Target, a winged helix-turn-helix domain-containing protein from Halobacteria (possibly just one domain of it): MASKQENEAGTNEEINWNVISYVISSHYRLAVLERLSEGPATPTRIASDTEQHVAHISRALQRLRERDQVDLLVPEDRTKGRVYGLTDEGERSWKIIDEEELL

Starting design, a 65-residue minibinder: MLEMMQKQLRLLKALYRKVDRMIKNGEGDIPELKALRAQVGWNIEKTMRDIPEEERRIREEEGNQ

The target's site was mostly helical, running from Trp17 past Ser21, Ile24 and Ser25 to His27, Leu30, Ala31 and Glu34, with Ile97 and the C-terminal loop alongside. The binder laid its first helix across this surface, and its second helix contributed Leu36 and Asn43. All structures and binding effects described here were computed, not measured. Each variant was built on the best design so far, the current lead, and compared with it.

## Variant 1: Lys7 to Pro

Lys7, in the binder's first helix, formed a salt bridge with the target's Glu34. Once Pro was introduced, the predicted interaction weakened. Pro7 made no lasting contact with the target. Proline has neither a charge nor a backbone NH, so it probably cost both the ion pair and some helix stability.

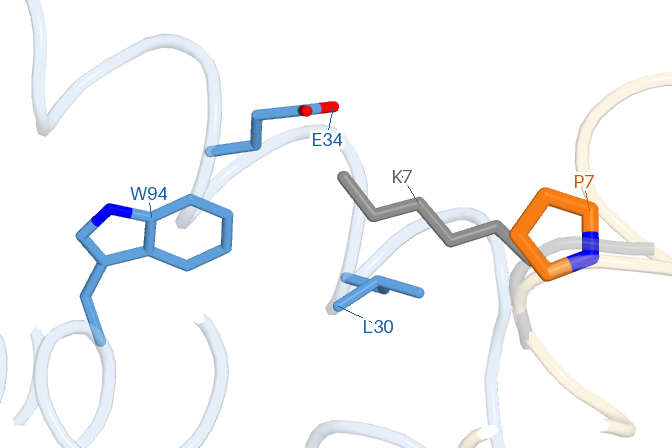
Lys7 to Pro near the target's Leu30, Glu34 and Trp94, with the old side chain gray, the new one orange and target residues blue. In every panel, a dashed line is a polar contact in that particular model; some don't hold up in repeat predictions, and the text doesn't count them.

## Variant 2: Leu15 to Tyr

Leu15, midway along the first helix, rested against the target's Trp17, Ser21 and Ile24. Predicted affinity with Tyr stood far below that of the current lead. The binder could no longer be placed with confidence, so there were no new contacts to interpret. The space that held leucine may have been too tight for a phenol ring.

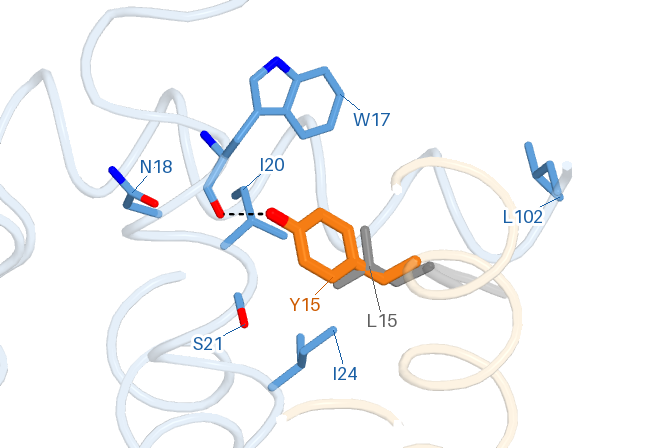
Leu15 to Tyr among the target's Trp17, Asn18, Ile20, Ser21, Ile24 and Leu102.

## Variant 3: Leu11 to Phe

One turn earlier, the binder's Leu11 sat in a hydrophobic patch formed by the target's Ile24, Leu30 and Ile97. The change to Phe was predicted to undermine the interaction. Phe11 kept the same partners, so the contacts alone did not explain the loss. A flat, rigid ring may have fitted these branched side chains less well.

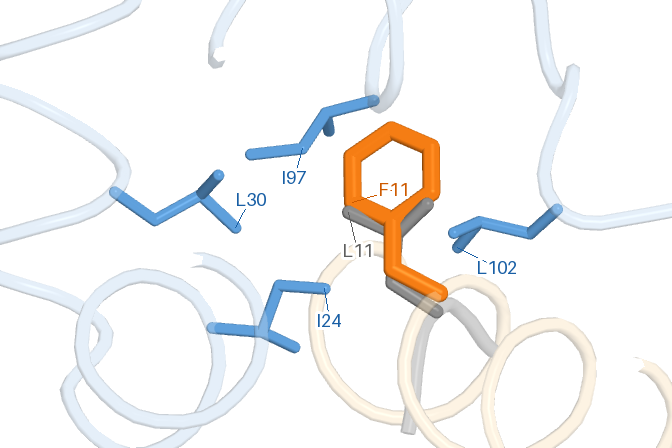
Leu11 to Phe beside the target's Ile24, Leu30, Ile97 and Leu102.

## Variant 4: Asn43 to Tyr

Asn43, on the second helix, made a hydrogen bond to the target's Ser25. Set against the current lead, the Tyr variant was computed to be roughly equivalent. Tyr43 leaned on Ser25 instead, suggesting that the hydrogen bond was worth little or that packing replaced it. The starting design remained the lead.

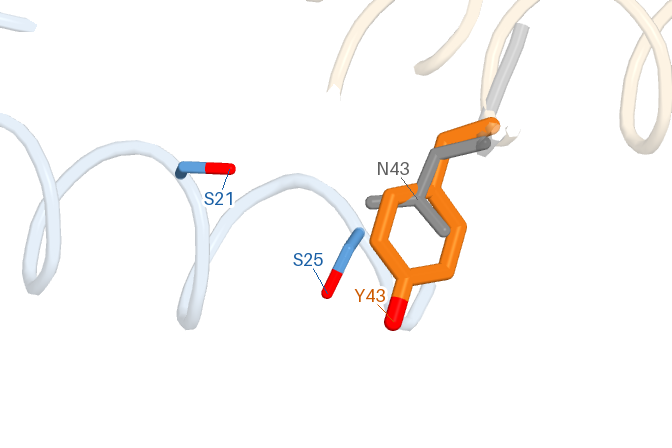
Asn43 to Tyr near the target's Ser21 and Ser25.

## Variant 5: Met4 to Ile and Pro52 to Val

Met4, early in the first helix, lay against the target's His27, Leu30 and Ala31, while Pro52, in the second helix, had no stable contact. After both mutations, the binder was predicted to hold the target more tightly, and this variant became the current lead.

Ile4 touched His27 and Leu30, and Val52 stayed clear of the target. Isoleucine has less flexibility to lose on binding than methionine, and removing a proline could have steadied the second helix. Either mutation might have been responsible.

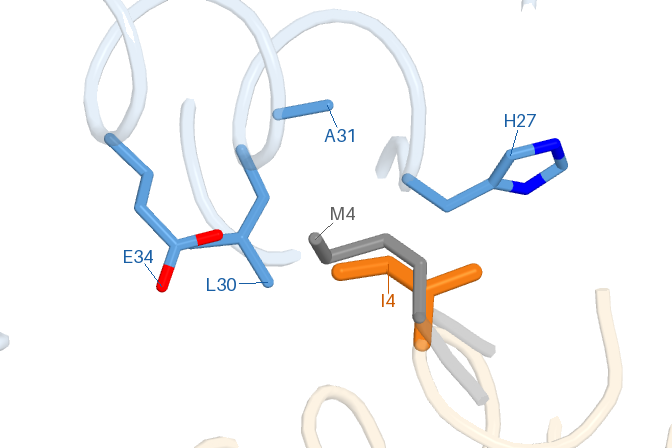
Met4 to Ile beside the target's His27, Leu30, Ala31 and Glu34.

## Variant 6: Glu3 to Arg and Asn25 to Arg

Neither Glu3 nor Asn25, at opposite ends of the first helix, touched the target consistently. The variant with both arginines gave a predicted gain in affinity and became the current lead.

The arginines made no steady contacts either. Elsewhere, the binder's Met1 met the target's Gln52 and its Met5 met His27, while Asn43 lost its hydrogen bond to Ser25. The added positive charge may have suited this acidic target, but the two mutations could not be separated.

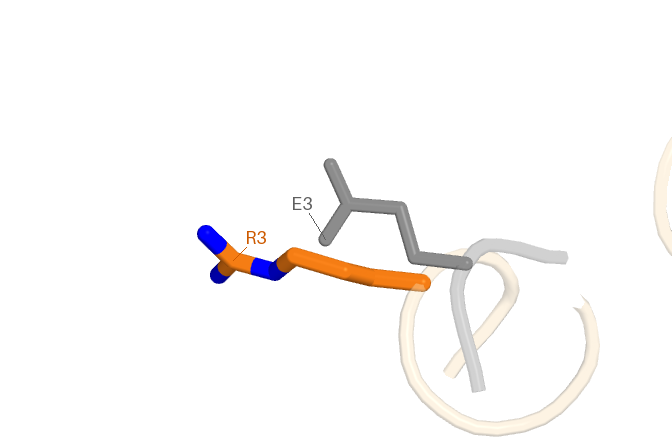
Glu3 to Arg, with no target residue close enough to be drawn.

## Variant 7: Ile4 to Phe

In the current lead, Ile4 nestled against the target's His27, Leu30 and Ala31. Once Phe took its place, the modelled interaction weakened sharply. The ring kept Ala31 and reached Glu34, but left His27 and Leu30. The binder's Lys7 now touched Leu30, and Asn43 regained its hydrogen bond. Phenylalanine was probably too bulky for the spot that methionine and isoleucine had occupied.

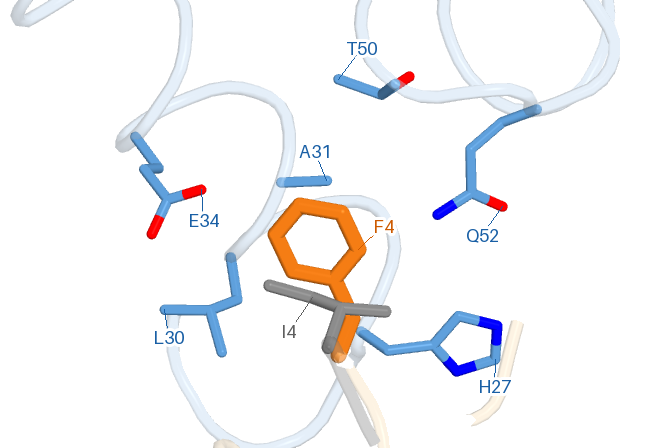
Ile4 to Phe among the target's His27, Leu30, Ala31, Glu34, Thr50 and Gln52.

## Variant 8: Ala14 to Gly and Leu36 to Val

Ala14, in the first helix, touched the target's Leu102, and Leu36, in the second, lay against its Trp17. Expected affinity after these mutations stood below that of the current lead.

Gly14 only grazed the target's Glu100, while Val36 touched Trp17 and Asn18. The binder's Leu11 picked up Glu101 and its Leu33 picked up Trp17, but Leu15 lost Leu102. Glycine's flexibility, valine's shorter reach or both may have loosened the fit.

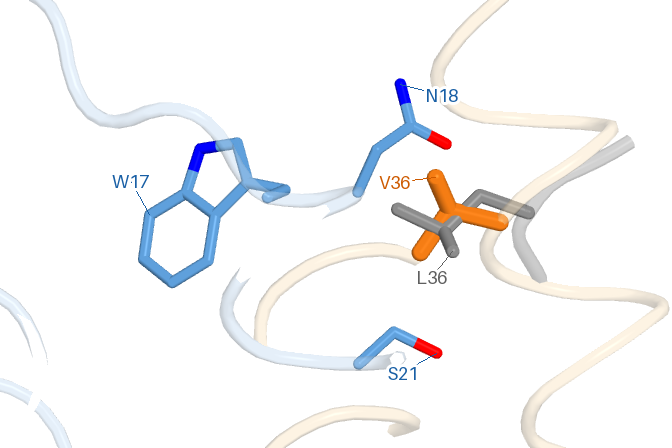
Leu36 to Val near the target's Trp17, Asn18 and Ser21.

## Variant 9: Asn43 to Leu

In this lead, Asn43 only brushed the target's Ser25. The mutation to Leu was predicted to undermine binding severely. Leu43 pressed against Ser25, and the binder's Gln8 gained packing with Ile24, but Met5 lost His27 and Leu15 lost Ile24. The first helix may have shifted. Size alone was a poor explanation, since the larger tyrosine had been tolerated in the starting design.

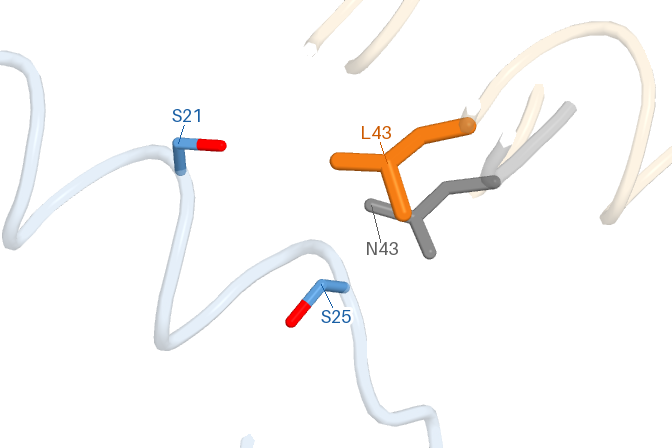
Asn43 to Leu near the target's Ser21 and Ser25.

## Variant 10: Leu15 to Asp

The binder's Leu15 was now surrounded by the target's Trp17, Ser21, Ile24 and Leu102. Compared with the current lead, the Asp variant was computed to be far worse. As with tyrosine, no reliable bound arrangement emerged. Burying a carboxylate among mostly nonpolar groups is costly, and the two results suggested that both size and hydrophobicity mattered here.

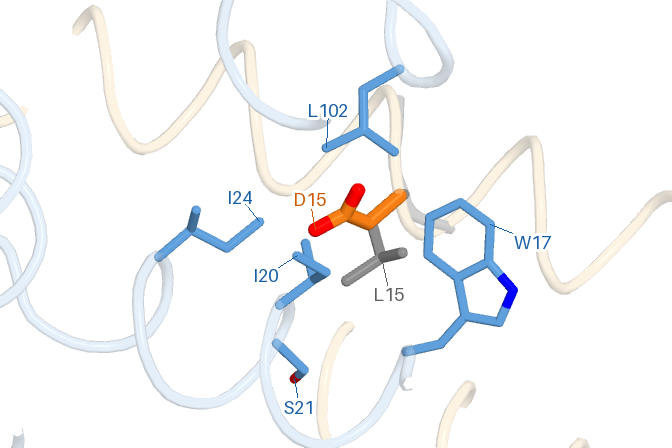
Leu15 to Asp, laid onto the earlier design's pose, among the target's Trp17, Ile20, Ser21, Ile24 and Leu102.

## Variant 11: Ile4 to Phe and Lys18 to Arg

Ile4 touched the target's His27, Leu30 and Ala31, and Lys18, later in the same helix, lay along Trp17 and Leu102. After these mutations, the binder was expected to hold on more loosely than the current lead.

Phe4 again left His27 and Leu30, settling on Ala31, Glu34 and Thr50, while Arg18 touched Trp17 and Leu103. The binder's Ala14 and Leu15 both lost Leu102. Phe4 was the likely cause, having done even worse alone, and Arg18 may have softened the loss.

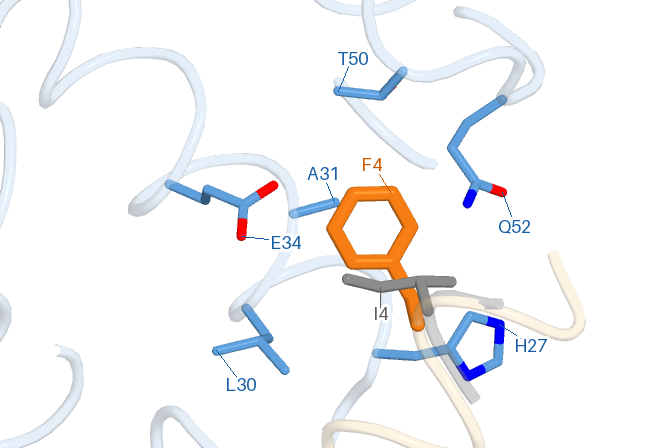
Ile4 to Phe among the target's His27, Leu30, Ala31, Glu34, Thr50 and Gln52.

## Variant 12: Met22 to His and Leu36 to Lys

Met22 and Leu36, one from each binder helix, both rested on the target's Trp17. This variant brought a large predicted loss of affinity. His22 had no lasting contact, and Lys36 only skimmed the target's Asn18 and Ser21. The binder's Ile4 also lost His27, and Leu15 lost Leu102. The polar replacements probably stripped hydrophobic cover from the tryptophan, though each one's share was unknown.

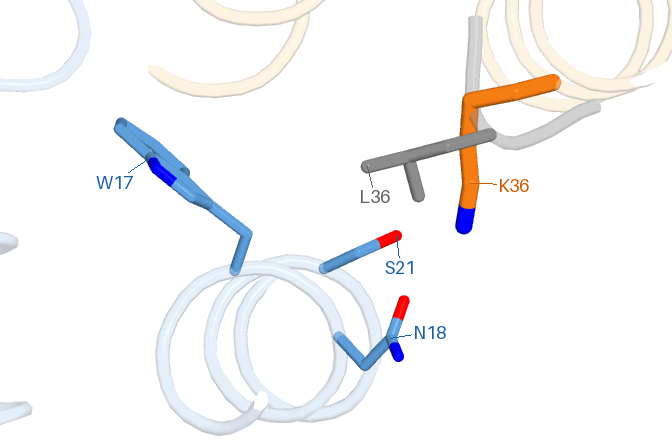
Leu36 to Lys near the target's Trp17, Asn18 and Ser21.

## Variant 13: Lys18 to Arg and Leu36 to Ala

The binder's Lys18 lay along the target's Trp17 and Leu102, and its Leu36 also touched Trp17. Once Arg and Ala were introduced, the computed interaction weakened greatly.

Arg18 kept both partners and added a hydrogen bond to the backbone of the target's Glu101. Ala36 lost Trp17 and scarcely reached Asn18. That missing packing was the more plausible cause, although neither mutation was tested alone.

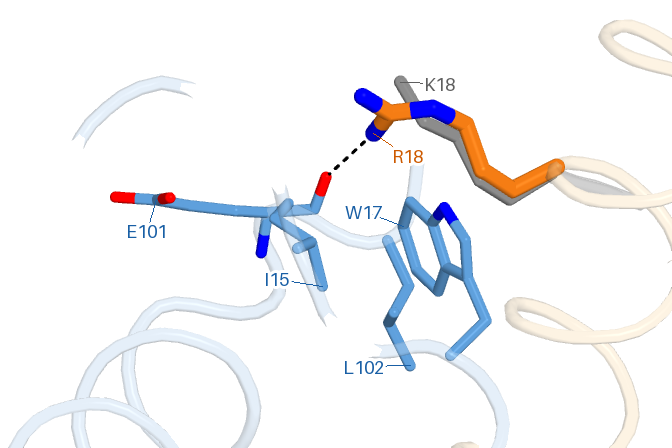
Lys18 to Arg near the target's Ile15, Trp17, Glu101 and Leu102.

## Variant 14: Asn43 to Thr

The binder's Asn43 made only glancing contact with the target's Ser25. Predicted affinity with Thr stood about level with that of the current lead, which was kept. Thr43 sat against Ser25, as tyrosine and leucine had, so this contact did not explain their differing outcomes. A polar group, present in Asn, Tyr and Thr but absent from Leu, may have been what counted.

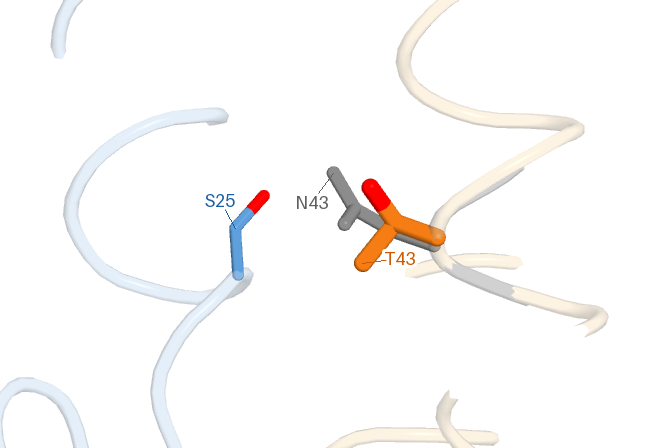
Asn43 to Thr beside the target's Ser25.

## Variant 15: Leu12 to Phe and Glu32 to Phe

Leu12, in the first helix, touched the target's Ile24, while Glu32, in the second, had no regular partner. The two phenylalanines were predicted to undermine the interaction badly.

Phe12 touched Ile24 and Ser25, and Phe32 reached the target's Asn18. Despite some new packing by the binder's Gln8 and Leu11, its Met5 lost His27, Ala14 lost Leu102 and Leu15 lost Ile24. One or both rings may have wedged the binder out of position.

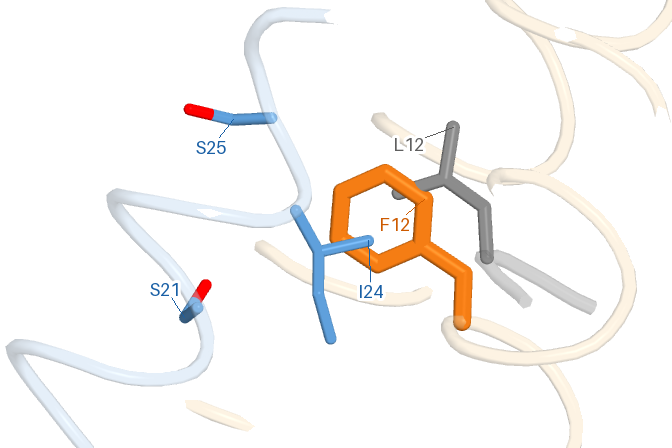
Leu12 to Phe beside the target's Ser21, Ile24 and Ser25.

## Variant 16: Leu2 to Ile and Met22 to Ala

Leu2, at the start of the first helix, had no consistent target contact, whereas Met22 rested on the target's Trp17. Relative to the current lead, this variant was computed to be worse. Neither new residue held any contact. Alanine's inability to reach Trp17 was the simplest explanation, though an effect of Ile2 could not be excluded.

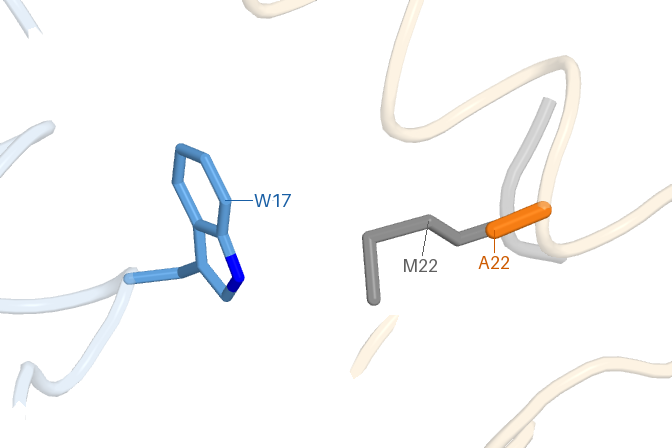
Met22 to Ala near the target's Trp17.

## Variant 17: Met1 to Ser

Met1, in the loop ahead of the first helix, lay against the target's His27 and Gln52. After the mutation to Ser, the binder was predicted to hold the target more tightly, making this the current lead. Ser1 only brushed Gln52, so its contacts did not explain the gain. Serine often caps the start of a helix and may have stabilized this one.

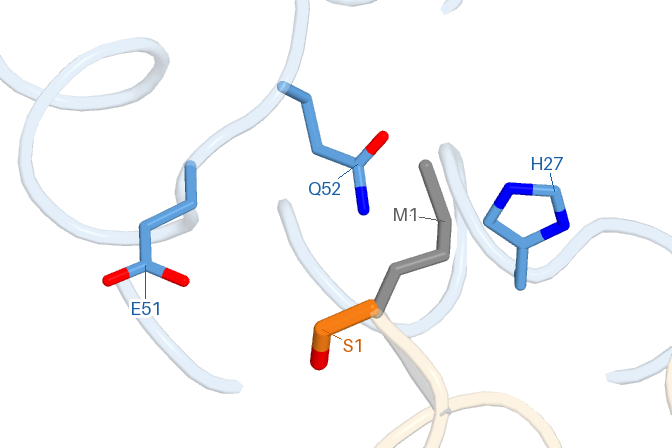
Met1 to Ser near the target's His27, Glu51 and Gln52.

## The resulting design and its lessons

Variant 17 was the best design overall: SLRIMQKQLRLLKALYRKVDRMIKRGEGDIPELKALRAQVGWNIEKTMRDIVEEERRIREEEGNQ

It carried Met1 to Ser, Glu3 to Arg, Met4 to Ile, Asn25 to Arg and Pro52 to Val, and was predicted to bind far better than the starting design. In its confidently modelled interface, Arg3 joined Lys7 in forming a salt bridge with the target's Glu34.

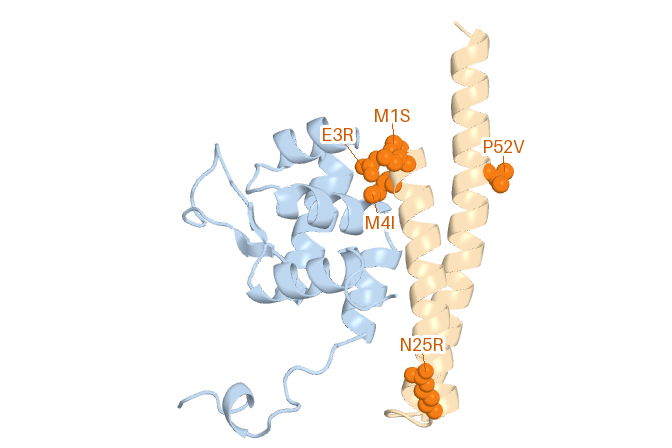
The final complex, with the target pale blue, the binder pale orange and side chains that differ from the start as orange spheres.

The predictions favored an aliphatic face on the binder's first helix: Ile4 against the target's His27, Leu30 and Ala31, Leu11 against Ile24, Leu30 and Ile97, and Leu15 between Trp17, Ile24 and Leu102. The binder's Gln8, never mutated, kept its hydrogen bonds to the backbone of the target's Ile24 and Ser25. Around the target's Trp17, the predictions favored long nonpolar side chains at binder positions 22 and 36, though that evidence came from paired mutations.

At the edges, the favored choices were serine at binder position 1, positive charge near the target's Glu34, and a side chain with a polar group at binder position 43. The predictions argued against aromatic rings at binder positions 4, 11 and 15, and possibly 12, as well as aspartate at 15, leucine at 43 and proline at 7.